The target is a topoisomerase C-terminal repeat-containing protein from Enterobacteriaceae.

Target sequence: ISISSNATPCPVCNNGFLRKRKGDMEAKSRSEGSMSRLEAPCPSCSKEIIIRPKGFFCSGCEFKIWSEVSGKKLTQNQVETLIKKGKTGEIKGFTSNKTGKKFDAAIVLQDKTTGKLGFQFSKK

Starting minibinder sequence: GANFDEVAKQVEDMDEEDAVDAIIMQIEMEYKDWKDQNEGKSKAEKKKALKKLVDAALKAIKKLEKKFGKNFAKQVKDSDIMKEIIKELKDM

All structures and binding changes described here are computational predictions, and none has been checked by experiment.

## Mutant 1: positions 25 and 29

Changing binder Met25 to Asn and Met29 to Phe, both in helix 2, has a negative predicted effect. One flexible, nonpolar methionine becomes a small polar amide and the other a rigid ring. Neither the starting design nor the mutant is placed reliably on the target, so contacts cannot explain the result. The starting design remains the parent sequence, the best so far and the basis for the next mutant.

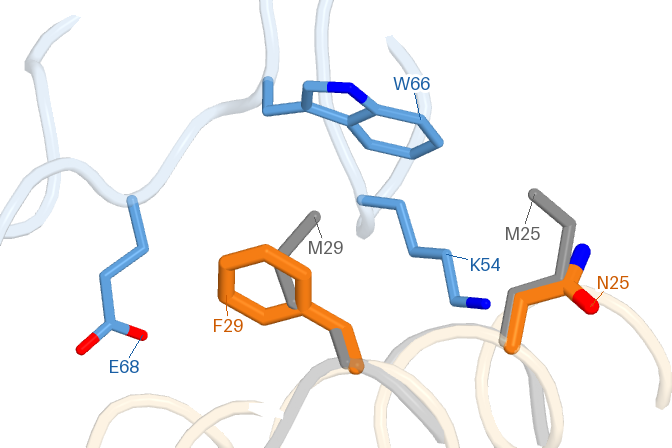
Met25 to Asn and Met29 to Phe, with the old binder laid onto the new pose, old side chains in gray, new ones in orange and target Lys54, Trp66 and Glu68 in blue. In every panel, a dashed line is a polar contact in that particular model; the discussion ignores those that don't recur across predictions.

## Mutant 2: position 10

With Gln10 to Trp, in binder helix 1, the design ranks worse. A bulky aromatic ring replaces an amide that can both donate and accept hydrogen bonds, but the binding geometry is still too uncertain to interpret. Gln10 stays.

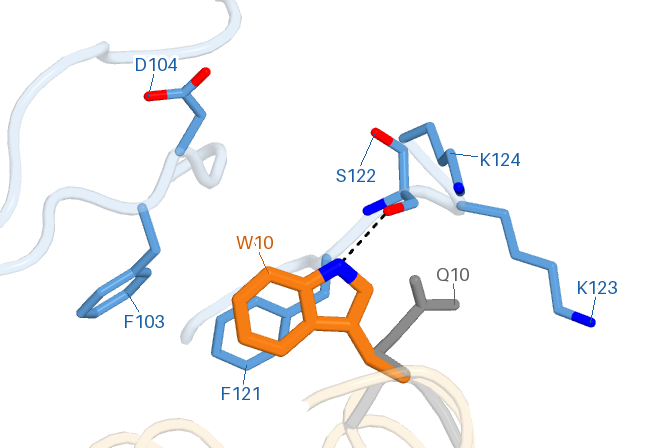
Gln10 to Trp, with the old binder laid onto the new pose and target Phe103, Phe121 and Lys123 drawn.

## Mutant 3: position 10

Predicted affinity falls when binder Gln10 changes to Met. Methionine is close to glutamine in size, so the loss of the amide, shared with the tryptophan mutant, may matter more than bulk. With no dependable model of the complex, this is only a guess. The parent sequence is unchanged.

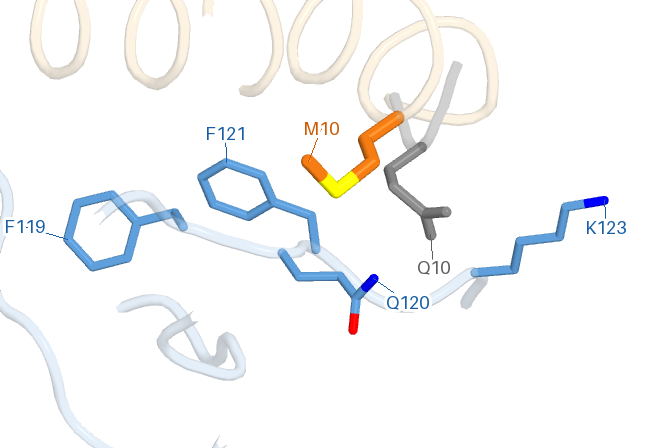
Gln10 to Met, shown with target Phe119, Gln120 and Phe121.

## Mutant 4: position 37

The substitution Gln37 to Arg, in binder helix 2, has a large positive predicted effect. The binder now takes up a well-defined position, with Arg37 hydrogen-bonding to the backbone of target Lys64 and Thr114 and packing against Thr114. Arginine carries several hydrogen-bond donors at the end of a long chain, which plausibly lets it bridge these separate stretches of the target. This mutant becomes the parent sequence.

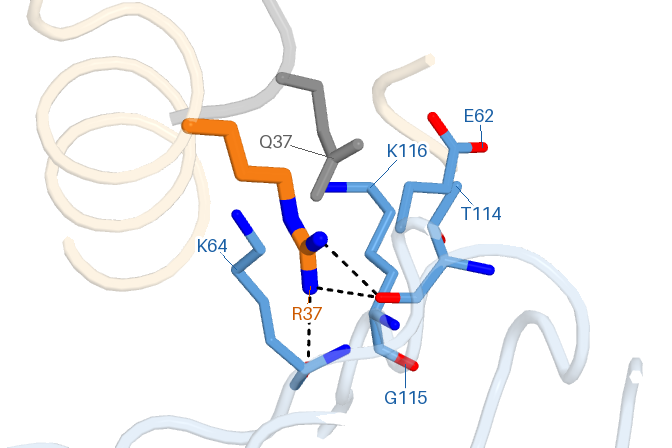
Gln37 to Arg, shown with target Glu62, Lys64, Thr114 and Lys116.

## Mutant 5: position 36

Next door in helix 2, binder Asp36 changes to Asn, and predicted affinity rises. Both side chains rest against target Trp66, so the contacts do not account for the gain. One possibility is that a neutral amide is easier to shield from water beside an aromatic ring than a charged carboxylate. Asn36 joins Arg37 in the parent sequence.

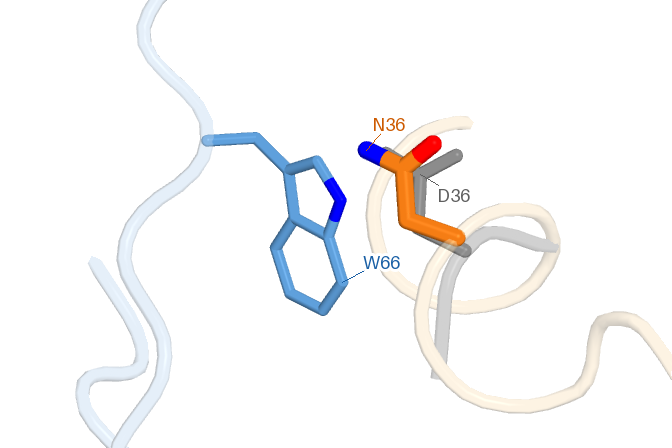
Asp36 to Asn, shown with target Trp66.

## Mutant 6: position 37

Binder Arg37 to His ranks far worse. Histidine keeps the hydrogen bond to the backbone of target Thr114 and packs against Thr114 and Lys64, but gives up the Lys64 backbone bond and the contact with Trp66. Elsewhere, binder Gln10 loses its bond to the target Phe119 backbone, and binder Met25 leaves target Phe121. The shorter ring apparently cannot hold the same arrangement. Arginine is favored even though it lies near the like charge of target Lys116, and it stays.

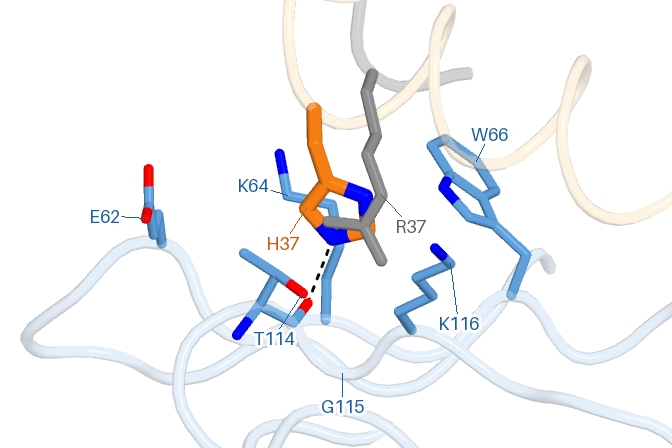
Arg37 to His, shown with target Lys64, Trp66, Thr114 and Lys116.

## Mutant 7: position 2

Ala2 to Glu, in the binder's N-terminal loop, leaves predicted affinity about the same. Alanine only grazes target Lys116, and glutamate finds no lasting partner. Binder Asp33 trades its salt bridge with that lysine for simple packing. An added charge seems to earn little unless it is held near its counterpart. The parent sequence keeps Ala2.

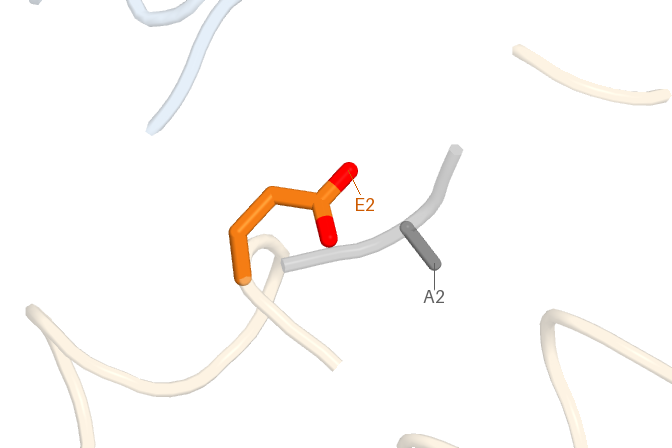
Ala2 to Glu, with the old binder laid onto the new pose and no target residue close enough to draw.

## Mutant 8: positions 21 and 24

Together, Asp21 to Asn and Ile24 to Arg in binder helix 2 make predicted affinity fall sharply. Asp21 hydrogen-bonds to target Ser96 and Thr99 and packs against them and Phe103, whereas Asn21 retains only the Phe103 contact. Arg24 lies against target Lys98 as isoleucine did, but brings a like charge to it.

Binder Glu17 and Asp80 gain salt bridges to target Lys101 and Lys98, respectively, yet binder Glu28 loses its hydrogen bond to target Asn97. The new ion pairs seem not to make up for the lost hydrogen bonds. Either substitution could be responsible, and neither is kept.

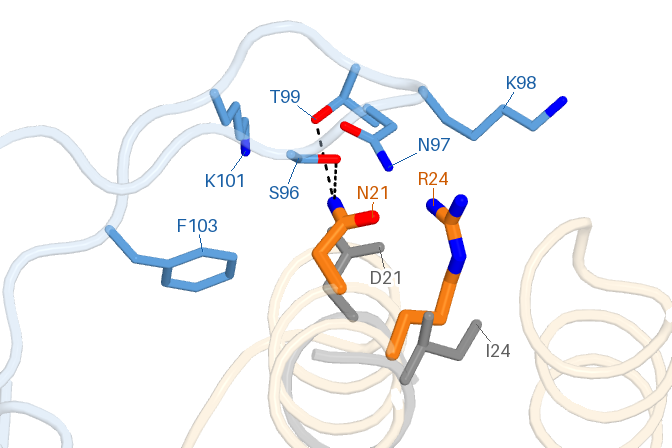
Asp21 to Asn and Ile24 to Arg, shown with target Ser96, Lys98, Thr99 and Phe103.

## Mutant 9: position 37

The predicted effect of binder Arg37 to Ala is strongly negative. A methyl group cannot reach or hydrogen-bond to the backbone of target Lys64 and Thr114, and only a faint contact with Trp66 survives. A salt bridge appears between binder Lys32 and target Glu68 but evidently does not compensate. Arg37 is retained.

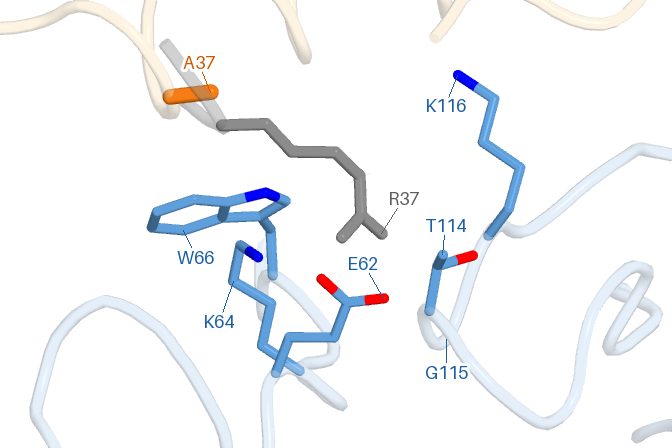
Arg37 to Ala, shown with target Lys64, Trp66 and Thr114.

## Mutant 10: position 28

Replacing binder Glu28 with Thr, midway along helix 2, ranks worse than the parent sequence. Glutamate packs against target Asn97 and hydrogen-bonds to it, while threonine hardly makes contact. Threonine can form hydrogen bonds too, so the likely problem is reach, perhaps compounded by its weaker preference for helices. Glu28 stays.

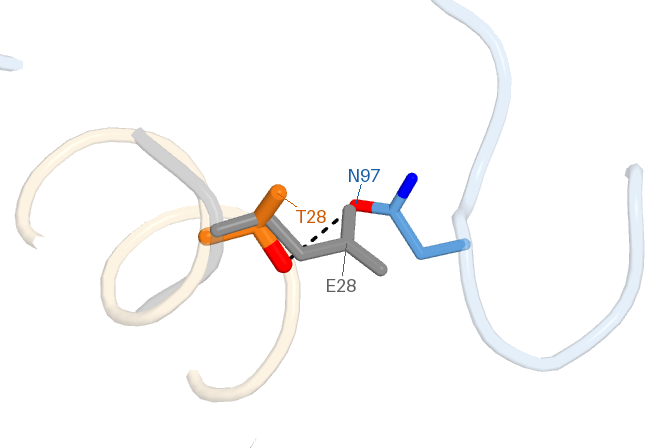
Glu28 to Thr, shown with target Asn97.

## Mutant 11: position 17

Predicted affinity falls with Glu17 to Phe, near the start of binder helix 2. Glutamate lightly brushes target Thr99 and Lys101, and phenylalanine makes no consistent contact. One turn along the helix, binder Asp21 stops packing against target Ser96 and Thr99. The ring seems to gain nothing at this polar edge while unsettling a useful neighbor, and it is not carried forward.

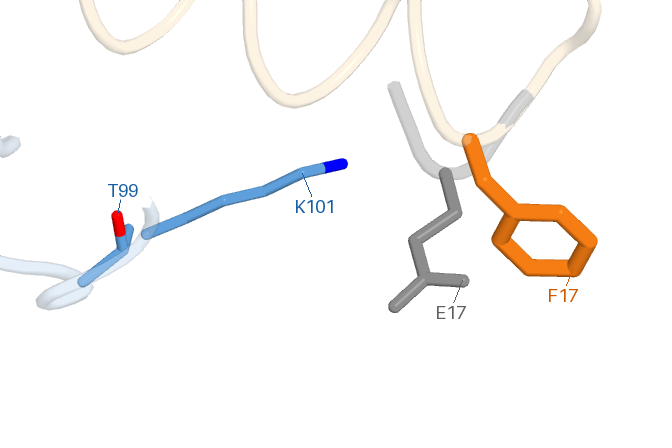
Glu17 to Phe, shown with target Thr99 and Lys101.

## Mutant 12: position 3

For Asn3 to His, in the binder's N-terminal loop, the predicted effect is negative. Asparagine scarcely meets target Gln110, whereas histidine packs against Gln110 and Gly118 and hydrogen-bonds to the Phe119 backbone. However, binder Gln10 loses its own bond to that backbone, and binder Asp33 loses its salt bridge to target Lys116. The new contacts may simply displace better ones. The parent sequence keeps Asn3.

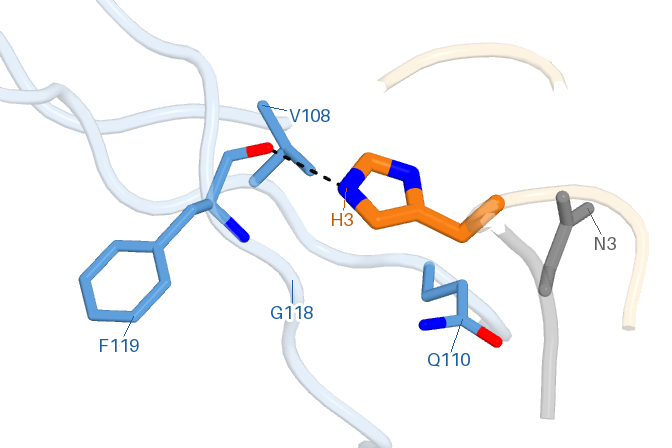
Asn3 to His, with the old binder laid onto the new pose and target Gln110, Gly118 and Phe119 drawn.

## Mutant 13: position 21

The mutant carrying binder Asp21 to Tyr ranks far worse. Tyrosine packs against target Lys101 and Phe103 but forms neither of the hydrogen bonds to Ser96 and Thr99. Binder Val20 and Ile24 also come away from target Lys98, and binder Glu28 loses its bond to target Asn97. Since this substitution stands alone, it suggests that the compact carboxylate helps seat the whole target loop against helix 2. Asp21 remains.

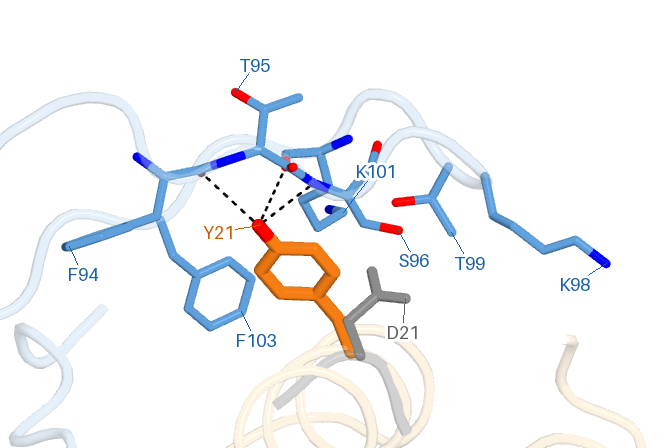
Asp21 to Tyr, shown with target Ser96, Thr99, Lys101 and Phe103.

## Mutant 14: positions 17 and 30

Glu17 to Asp and Glu30 to Asp, both in binder helix 2, together raise predicted affinity. Each shortens an acidic side chain while preserving its charge. Position 17 remains marginal, just brushing target Lys101, and position 30 keeps its salt bridge to target Lys116.

Elsewhere, the backbone of binder Asn3 gains a hydrogen bond to target Gln110 and binder Lys32 pairs with target Glu68, while binder Asp33 loses its salt bridge to Lys116. The gain may reflect a subtle adjustment of fit, and it cannot be assigned to either substitution. Both enter the parent sequence.

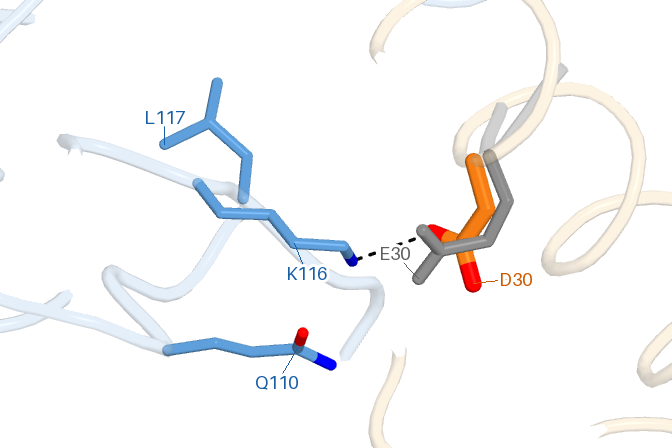
Glu30 to Asp, shown with target Gln110, Lys116 and Leu117.

## Mutant 15: position 37

In the updated parent sequence, binder Arg37 to His has a negative predicted effect. This time histidine hydrogen-bonds to the backbone of both target Lys64 and Thr114. It still lacks the Trp66 contact, and binder Asn3 loses its backbone bond to target Gln110. The backbone bonds at position 37 therefore seem to be only part of what arginine offers, with its length or charge supplying the rest. Arg37 stays.

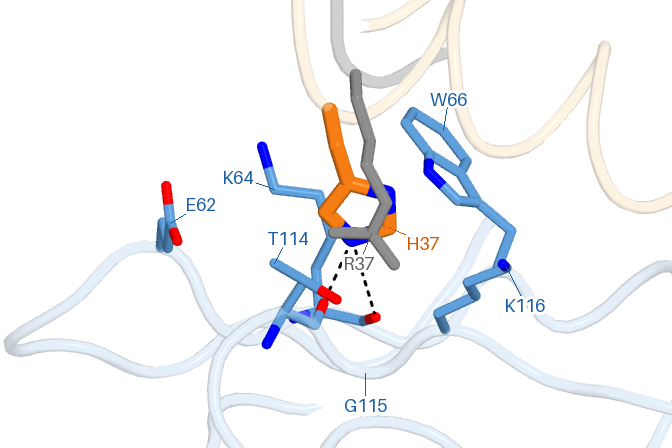
Arg37 to His, shown with target Lys64, Trp66 and Thr114.

## Mutant 16: positions 18 and 21

Combining Asp18 to Leu with Asp21 to Gln in binder helix 2 causes a steep fall in predicted affinity. Both new side chains pack against target Phe103, as the aspartates did. Leu18, though, cannot form the salt bridge to target Lys101, and Gln21 lacks the hydrogen bonds to Ser96 and Thr99. Binder Val20 and Ile24 again leave target Lys98. The separate costs are unknown, but packing on Phe103 appears insufficient without the polar contacts around it. Both aspartates are kept.

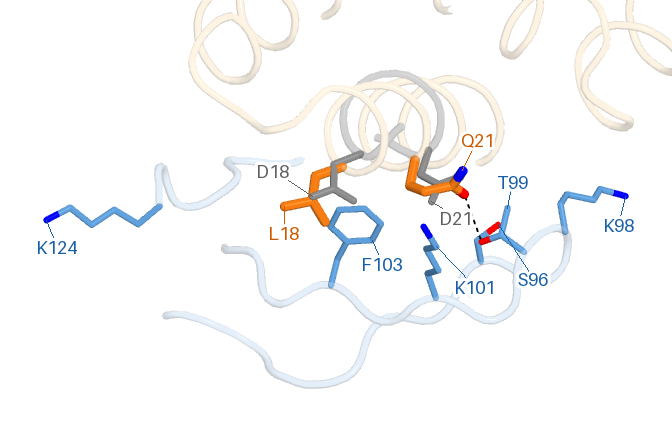
Asp18 to Leu and Asp21 to Gln, shown with target Ser96, Thr99, Lys101 and Phe103.

## Mutant 17: position 75

Gln75 to His, in binder helix 4, ranks about level with the parent sequence. Glutamine has only a glancing contact with target Lys98, and histidine has no steady partner. The salt bridge between binder Lys32 and target Glu68 disappears with little consequence, suggesting that it is a minor contributor. Gln75 is retained.

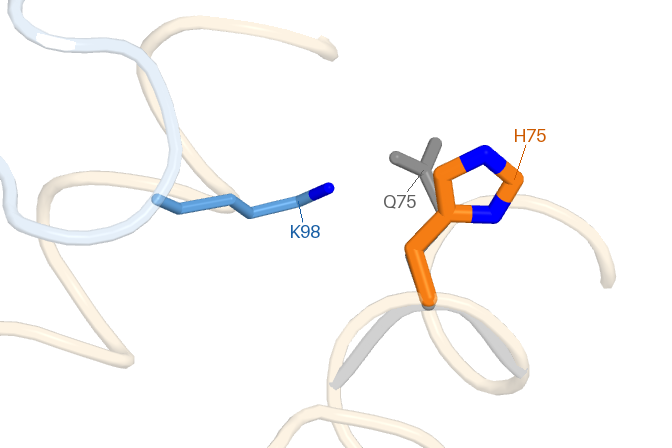
Gln75 to His, shown with target Lys98.

## Mutant 18: positions 33 and 75

Asp33 to Ala in binder helix 2, paired with Gln75 to Met in helix 4, has a large negative predicted effect. In the parent sequence, Asp33 only skims target Trp66 and Lys116, and Gln75 only skims Lys98, yet the mutant can no longer be placed with confidence. Such slight contacts do not explain the loss. The tolerance of His75 hints that removing Asp33 matters more, but neither substitution is tested alone. Both are discarded.

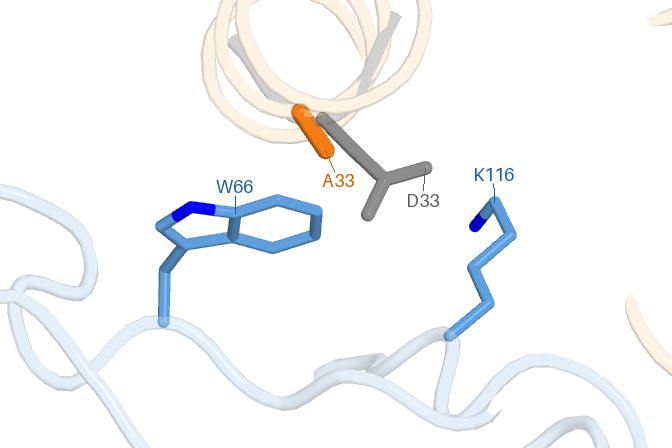
Asp33 to Ala, with the mutant laid onto the earlier design's pose and target Trp66 and Lys116 drawn.

## Mutant 19: positions 36 and 37

With binder Asn36 to Asp and Arg37 to Met, the design ranks far worse. Asp36 packs against target Trp66 and adds a hydrogen bond to it. Met37 packs against target Thr114 and Lys116, but its side chain has no donors for the Lys64 and Thr114 backbone. Farther away, binder Gln10 loses its bond to the target Phe119 backbone. Length alone seems not to replace arginine, although the return to Asp36, which ranked below Asn36 earlier, may share the cost. The parent sequence stands.

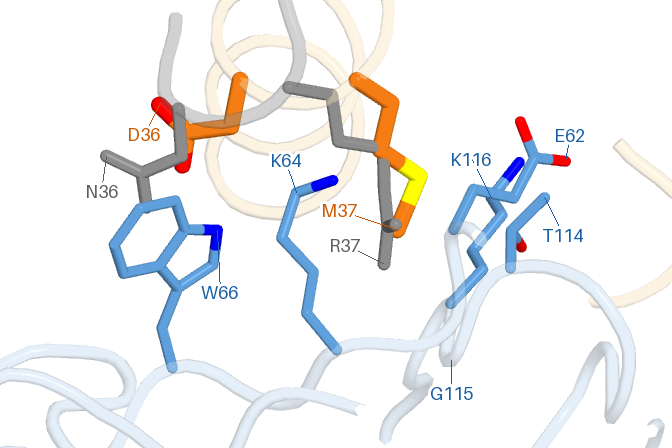
Asn36 to Asp and Arg37 to Met, shown with target Lys64, Trp66, Thr114 and Lys116.

## What the target wants from a binder

The best design overall is mutant 14, which carries Glu17 to Asp, Glu30 to Asp, Asp36 to Asn and Gln37 to Arg. It ranks far better than the starting design, and its interface is modelled with confidence.

Final sequence: GANFDEVAKQVEDMDEDDAVDAIIMQIEMDYKDWKNRNEGKSKAEKKKALKKLVDAALKAIKKLEKKFGKNFAKQVKDSDIMKEIIKELKDM

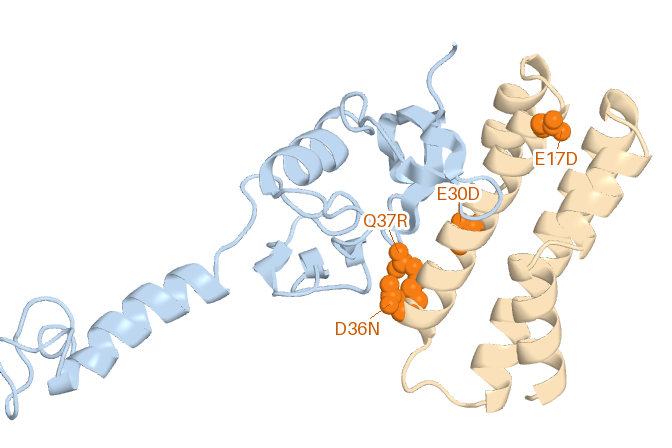
The whole final complex, with the target in pale blue, the binder in pale orange and the side chains that differ from the start as orange spheres.

The predictions favor a binder whose helix 2 is secured by polar contacts at both ends. At one end, Arg37 supplies long-reaching donors for the backbone of target Lys64 and Thr114, while neutral Asn36 rests on target Trp66. At the other, the short carboxylate of Asp21 engages target Ser96 and Thr99. Between them, Glu28 has the length to reach target Asn97. Binder Asp18 and Asp30 meet target Lys101 and Lys116 with opposite charges, though neither is tested alone.

The middle of the modelled interface calls for nonpolar side chains. Binder Met25 packs against target Phe94, Phe103, Phe119 and Phe121, and binder Met29 against target Leu117, Gly118 and Phe119. Binder Val7, Met14 and Ala22 also cover Phe121, while the amides of binder Gln10 and Gln26 hydrogen-bond to the backbone of that target strand. These roles rest mainly on the final model, since most of the positions are never varied.

The predictions argue against replacing binder Arg37 or Asp21, shortening Glu28, or exchanging Gln10 for a hydrophobic residue. They also disfavor aromatic rings at positions 3 and 17, and suggest caution in removing Asp33. Added packing or a new salt bridge is not expected to help when it costs the hydrogen bonds that appear to hold the binder in place.